The target is a TPR domain protein from Prevotellaceae.

Target sequence: MKWRTFFIGLCLLLTVPCHAQKTEDATQLGMALDYFQSGKYHECGLILQRLDKQYKLNPRFRAYLGICLYYDWDYQQAAALLDEVIPQLTAFSPQERSVYYWADAESHFHLNEYDAALPLYQQQLTLCQENERADAYYKIGIIMMSRENWLGALDNLQNALVYYRKYQPSQESRISQIRNMITGVCEKLR

Starting minibinder: EEDLLYDESDEEKVNKILEESGVSGGDISRKRIQLYAAIIKEKIYRQLRNSKNPEKVYDQLFPNQ

In silico complex, binder last:
């Protein structure tokens, strides 16, 4: 294991004590949490990424960084980080864990990594509330279509339609799209 | 470590806020994690404010690699 020194040249100055740096980094963490609360994921991610390089951050803040990377469209880094951190979140509530599973699945999906995305969406379904299920069923349906698993696609797309109609009836475009997909899947099943 | 987790009363607060806000669909997940972050920030500030040894809190937040 190699030791990494972040202050090779600067450590010789002896003008920045370790607790003074951690006091400043706590202020920075507070700013990052404010950015996260406000949906300013790029700004939050810049701070958390720097802190993650310097410290062994609590898995919670690494999970937040994964969310920031996902919303910043950095799907490769988001997937890599969330894959690593999610197993460390067993103390978190099911509802919170489901958000990280969703972001991880979405990141893999955007990378066309459907074999990785599928079990993550399925985990999300076991953990989320009913009003959060529709998007996962929809994405699983797409994955099943890509595998030419027409029965699996039909099952998941029908579930997506049920939950969109119940909890997101204003999503008329998505509902219409799913109905068209179901029609196409049924034609394959003939 | 306890300062970076939340309990059942915190979870109930989040669920109540989400229910009362009328948020549904994809926005629920985003709002949920934002509410958790607000709770975590408040717990950190409270711990720092009440601690007789804030350096110990900083060391818990920022362990070396």
């Amino acid at each position: 294991m190699k030791w990494r020194t972040f202050f090779i040249g600067l450590c010789l100055l002896l003008t920045v004590p370790c607790h003074a740096q951690k006091t400043e980094d706590a202020t920075q963490l507070g700013m990052a949490l404010d950015y996260f609360q406000s949906g300013k994921y790029h700004e939050c991610g810049l701070i958390l990424q720097r802190l993650d390089k310097q410290y062994k951050l609590n898995p919670r803040f690494r999970a937040y960084l994964g969310i920031c990377l996902y919303y910043d469209w950095d799907y490769q880094q988001a997937a890599a980080l969330l894959d690593e951190v999610i197993p460390q979140l067993t103390a978190f509530s099911p509802q919170e864990r489901s958000v990280y599973y969703w972001a991880d699945a979405e990141s893999h999906f955007h990378l066309n990594e459907y074999d990785a995305a599928l079990p993550l969406y399925q985990q999300q379904l076991t953990l989320c509330q009913e009003n959060e299920r529709a998007d996962a069923y929809y994405k699983i349906g797409i994955i099943m279509m890509s595998r030419e698993n027409w029965l699996g696609a039909l099952d998941n797309l029908q579930n997506a339609l049920v939950y969109y109609r119940k909890y997101q009836p204003s999503q008329e475009s998505r509902i219409s799209q799913i109905r068209n997909m179901i029609t196409g899947v049924c034609e394959k099943l003939r | 470590e306890e300062d970076l987790l939340y309990d059942e009363s915190d979870e109930e607060k989040v669920n109540k806020i989400l229910e009362e806000s009328g948020v549904s669909g994809g926005d629920i997940s985003r709002k949920r994690i934002q509410l958790y972050a607000a709770i975590i920030k408040e717990k950190i500030y409270r711990q720092l404010r009440n601690s007789k040894n804030p350096e110990k809190v900083y060391d818990q937040l920022f362990p070396n690699q």

All structures and binding effects described here are computed, not measured.

## Step 1: Four scattered sites

Between the starting design and its Y6Q, S29V, A38N, F62V variant, neither is predicted to bind better. Binder loop residue F62 lies against a broad patch including target L29, L51, Y55 and L57; valine reaches only Y55. New packing by binder V29 on target W102 may compensate, though the pose also shifts. The starting design remains the parent.

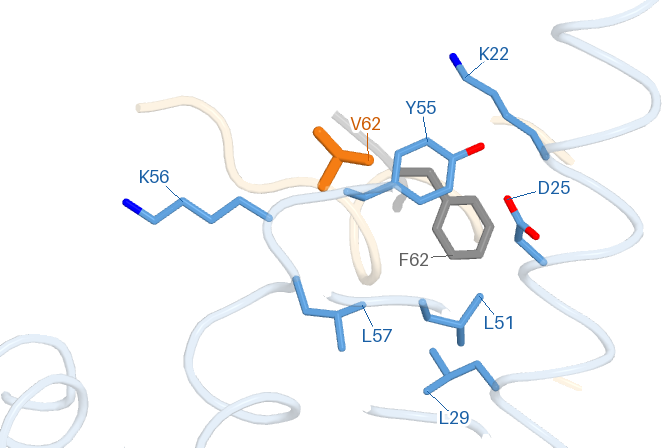
F62V near target L29, L51, Y55 and L57, with the old side chain gray, the new one orange and target residues blue. Throughout, dashed lines are the polar contacts of just the one model drawn; the discussion ignores those that don't recur across predictions.

## Step 2: The start of helix 2

Carrying G26E and S29I, the binder is predicted to be stronger than the parent. I29 trades serine's hydrogen bond to target E132 for wider packing across V99, W102 and E132. Binder loop residue E26 also meets target W102, and its backbone bonds to D135. Covering the tryptophan plausibly helps, and both mutations carry forward.

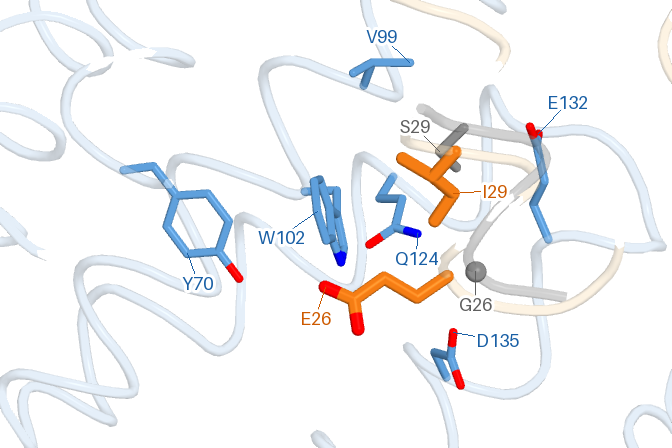
S29I and G26E beside target V99, W102, E132 and D135.

## Step 3: An isomer and a proline

The binder bearing I33L and P54A outperforms the parent in prediction. On helix 2, leucine keeps target F36, Y64 and V99, exchanges Y100 for I67, and adds a backbone hydrogen bond to Y64. Its shape may suit this hydrophobic pocket better, although P54A, without steady target contact, could act through helix 3. Both are kept.

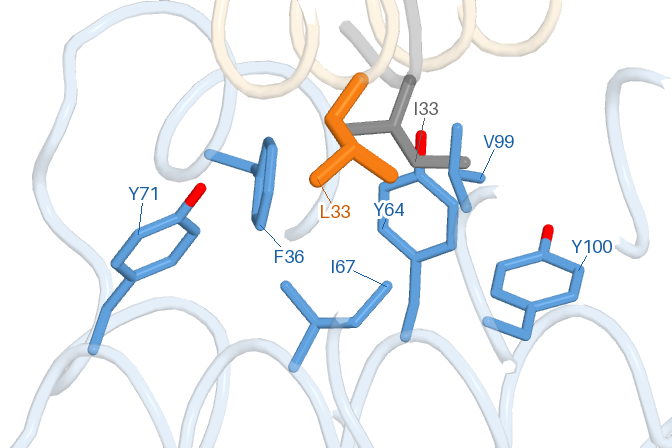
I33L among target F36, Y64, I67 and V99.

## Step 4: Tryptophans and a charge

With I28W, L33E, Y58W and N64T, computed affinity declines steeply, so the parent stays. Binder E33 loses target Y64 and I67 and puts a carboxylate in hydrophobic surroundings, a likely cost. The tryptophans may contribute: binder W28 loses target Q168, and W58 loses target T23.

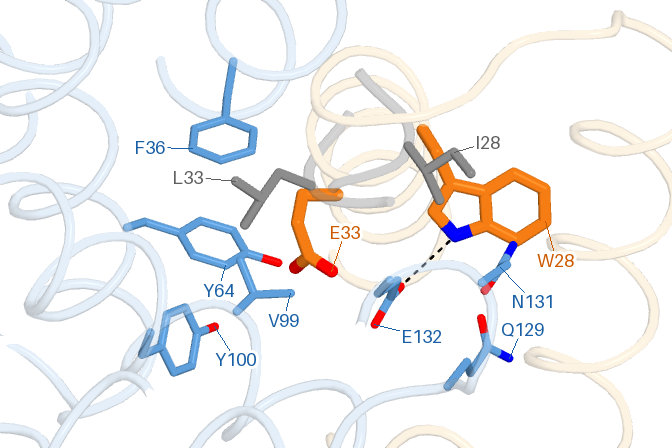
L33E and I28W with target F36, Y64, V99, N131 and E132.

## Step 5: Along helix 2

For R30H and I44L, predicted affinity is sharply down, and neither is kept. Histidine hydrogen-bonds to target Y71 in place of target Y41. Binder I44 rests on target L29, whereas leucine only grazes target L33. Either change could be responsible.

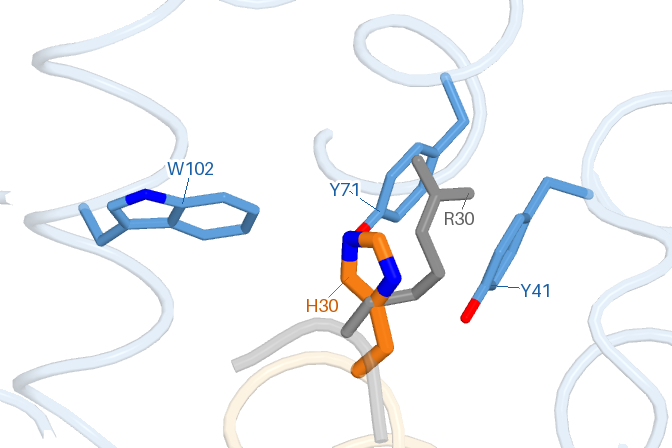
R30H near target Y41, Y71 and W102.

## Step 6: Helices 1 and 2

The N15Q, G22W, V23N, A37M variant, modelled against the target, shows a large loss in affinity and is dropped. Binder N23 gives up valine's packing on target P169 and its backbone bond to S170. On helix 2, methionine shifts from target F36 to Y64, perhaps crowding a site that fits alanine.

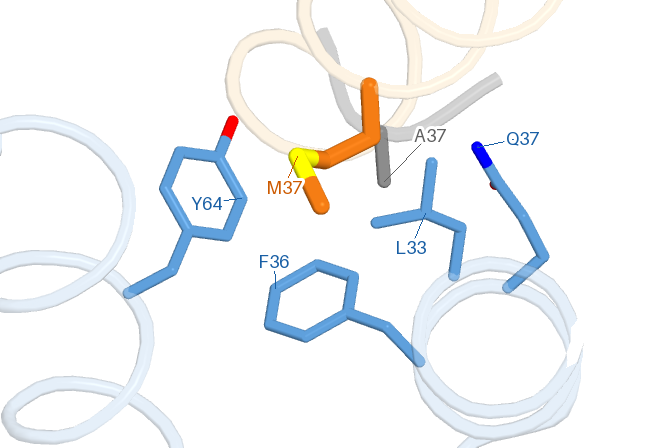
A37M among target L33, F36, Q37 and Y64.

## Step 7: Opposite ends of the chain

Of the parent and the Y6L, Q60K variant, the parent is by far the better predicted binder, and it stays. Binder loop position 6 only brushes target R60 and E96 either way. On helix 3, K60 loses a backbone hydrogen bond to target N58, and its charge may be unwelcome near target K56 and R60.

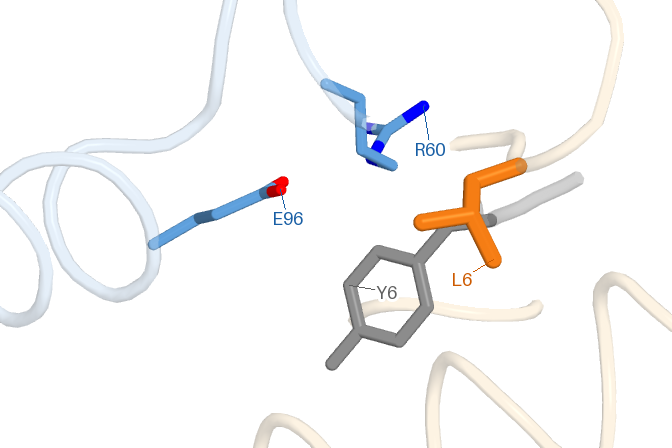
Y6L beside target R60 and E96.

## Step 8: A lysine and a hydroxyl

Carrying L18K and Y36F, the binder is expected to be weaker, so the parent stands. On helix 2, F36 lacks the hydroxyl that bonds to the backbone of target E96, though it gains packing on R60 and Y64. Binder L18, on helix 1, hardly meets the target, so any effect of lysine may be indirect.

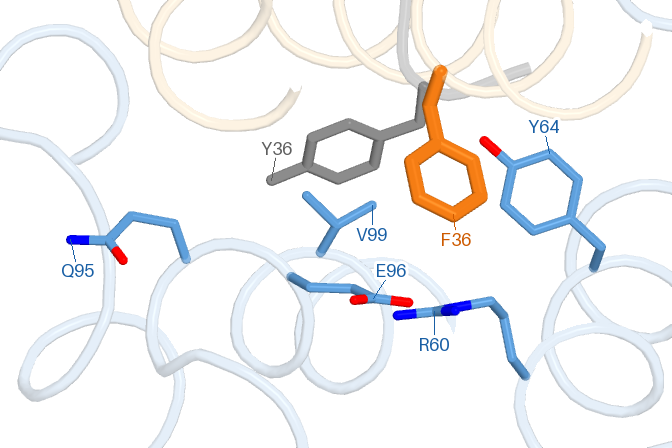
Y36F with target R60, Y64 and E96.

## Step 9: The binder's second half

The binder bearing K41A, Y58I, L61I and P63L is predicted to outperform the parent. In the tail, L63 lies along target K56, L57 and N58 and forms a backbone-to-backbone hydrogen bond with K56; unlike proline, leucine has an amide hydrogen to donate. On helix 3, both isoleucines lose target A26 but keep their other packing partners.

Binder A41 gives up a salt bridge to target D34, which now hydrogen-bonds to binder Y45, possibly because alanine leaves room. No single mutation can be credited, and all four enter the parent.

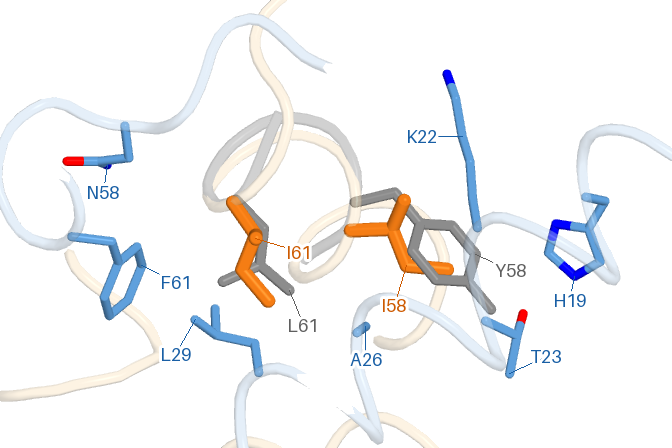
L61I and Y58I against target K22, T23, L29, N58 and F61.

## Step 10: Aspartate and glycine

With L5D and A38G, computed affinity declines, and the parent is retained. Binder loop residue 5 swaps packing on target F61 for a salt bridge to target R60, but binder D3 loses its own bridge there. G38 nearly loses target Q37 and may loosen helix 2.

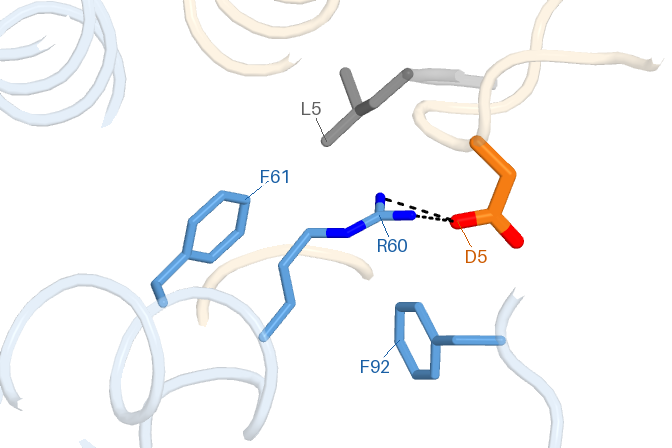
L5D near target R60, F61 and F92.

## Step 11: Charges on helix 1

For E11Q and N15E, predicted affinity is flat, leaving the parent in place. Binder Q11 hydrogen-bonds to target Q95, while position 15 moves from target Q129 to Q95. These polar contacts appear roughly interchangeable.

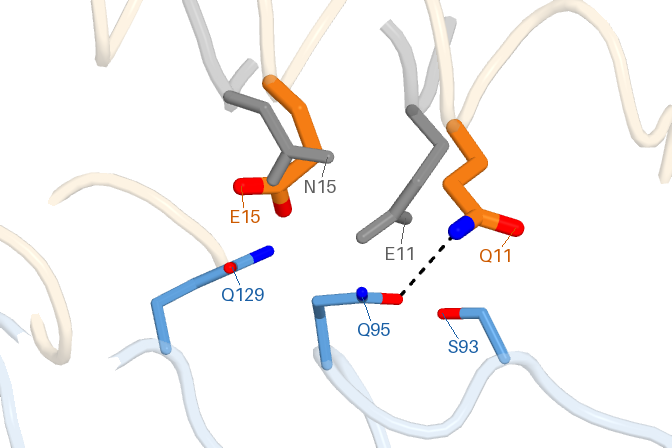
E11Q and N15E with target S93, Q95 and Q129.

## Step 12: Two tyrosines

The Y6L, Y36F variant, modelled against the target, shows no real change in affinity and is not kept. Binder L6 stays peripheral, and F36 still rests on target E96 without the hydrogen bond. This points toward Q60K in step 7 and L18K in step 8 as the liabilities, although the parent has since changed.

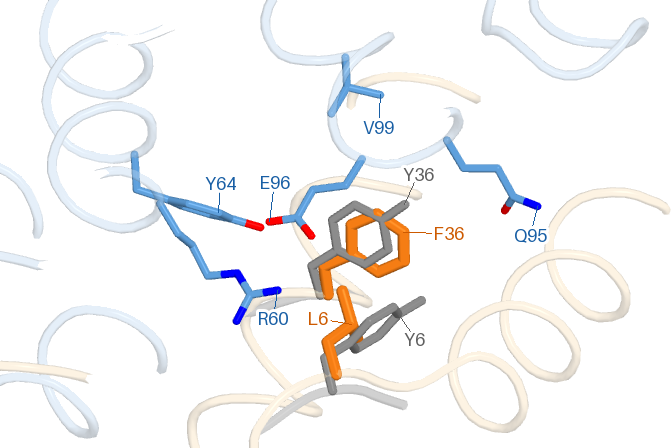
Y36F and Y6L near target R60, Y64 and E96.

## Step 13: Larger side chains

Between the parent and the S24N, A38M variant, neither is the better predicted binder, so the parent continues. N24, on helix 1, finds no lasting partner. On helix 2, methionine meets only target Q37, as alanine does, so its bulk seems to add little.

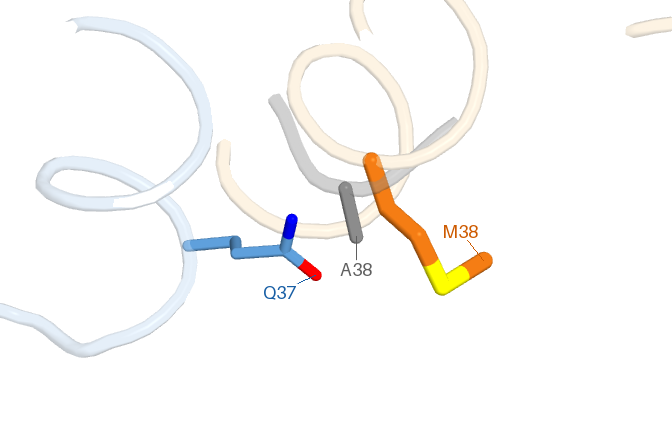
A38M beside target Q37.

## Step 14: Helix 3 and the tail

Carrying Q60K and L63Y, the binder is predicted to be weaker and is set aside. Both positions keep their backbone hydrogen bonds, but tyrosine exchanges target L57 for P59. Lost leucine packing may matter, as may lysine's charge, which this step shares with step 7.

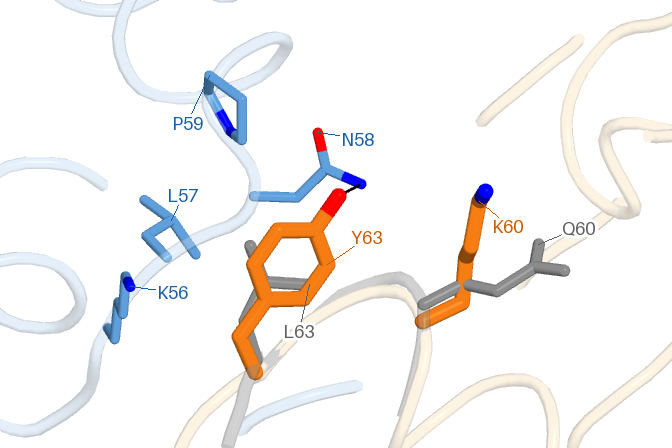
L63Y and Q60K along target K56, L57, N58 and P59.

## Step 15: Polar substitutions

The binder bearing E11Q and N64T performs like the parent in prediction and does not replace it. Binder position 11 trades packing on target Q95 for a hydrogen bond to S93, apparently an even exchange. Tail position 64 only skims target K56 in both designs.

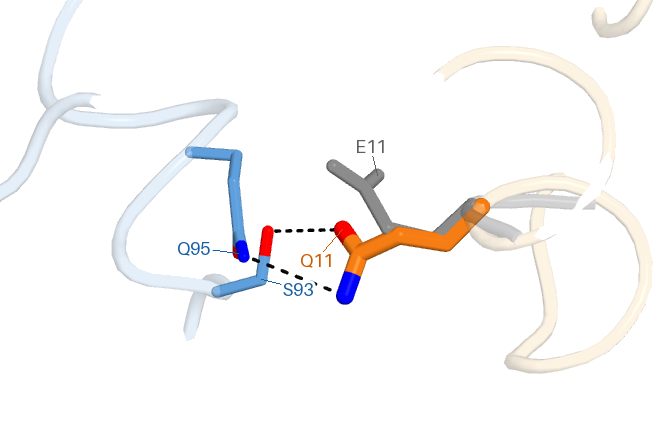
E11Q near target S93 and Q95.

## Step 16: From helix 1 to the tail

With E11T, A41Y, L48M and L63I, computed affinity falls far below that of the parent, which stays. On helix 2, the new tyrosine adds contact with target L33 and D34 but may crowd the site, while M48 nearly loses target A26. Binder I63 loses target L57, as tyrosine does in step 14. These effects cannot be separated.

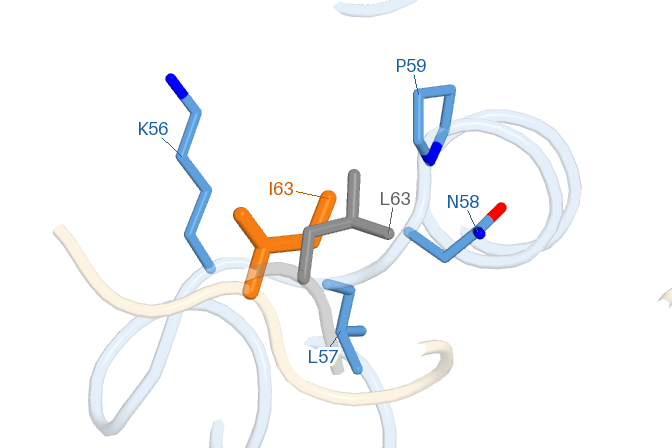
L63I along target K56, L57, N58 and P59.

## Step 17: Aromatic rings

For Y6W and R30H, predicted affinity is level, and the parent is unchanged. Binder W6 remains marginal. H30 again bonds to target Y71 instead of Y41, and now also touches W102. This tolerance suggests that I44L is the costly mutation in step 5, though the parent and the histidine's contacts differ.

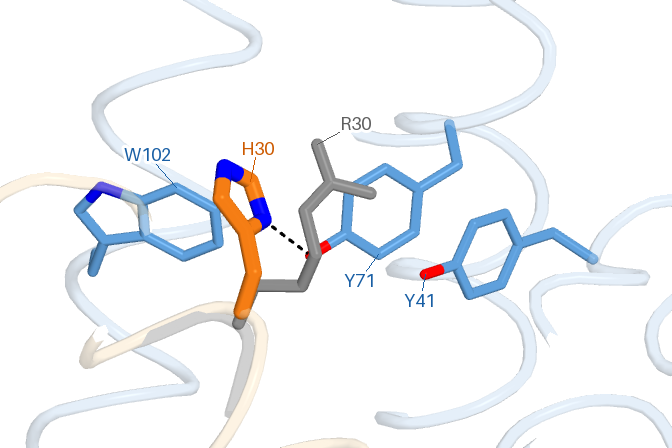
R30H with target Y41, Y71 and W102.

## What this target wants

The best design comes from step 9 and is predicted to bind far better than the start, with a confidently modelled interface. It carries G26E, S29I, I33L, K41A, P54A, Y58I, L61I and P63L.

Final sequence: EEDLLYDESDEEKVNKILEESGVSGEDIIRKRLQLYAAIIAEKIYRQLRNSKNAEKVIDQIFLNQ

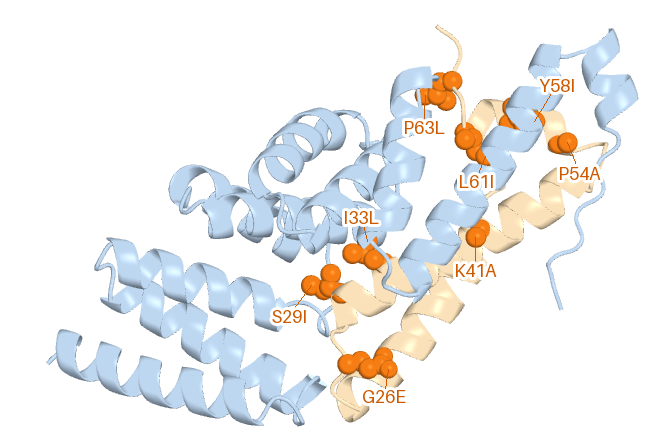
The final complex, with the target pale blue, the binder pale orange and side chains that differ from the start as orange spheres.

The predictions favor a fitted hydrophobic face on binder helix 2: isoleucine at 29 against target V99 and W102, leucine at 33 among target F36, Y64 and I67, alanines at 37 and 41, and aliphatic residues I40, I44 and L48. Polar contacts flank this face, joining binder R32 to target E132 and binder Y45 to target D34. Further along, binder Q60, I61 and L63 hold the target's K56 to N58 loop through backbone hydrogen bonds, while binder F62 and L63 cover target L57.

Binder positions 6, 11 and 64 appear more forgiving. Because the mutations come in groups, the warnings are inferences: the predictions favor avoiding charge at 33, lysine at 18 or 60, bulk at 37 or 41, and replacements at 44 or 63 that lose contact with target L29 or L57.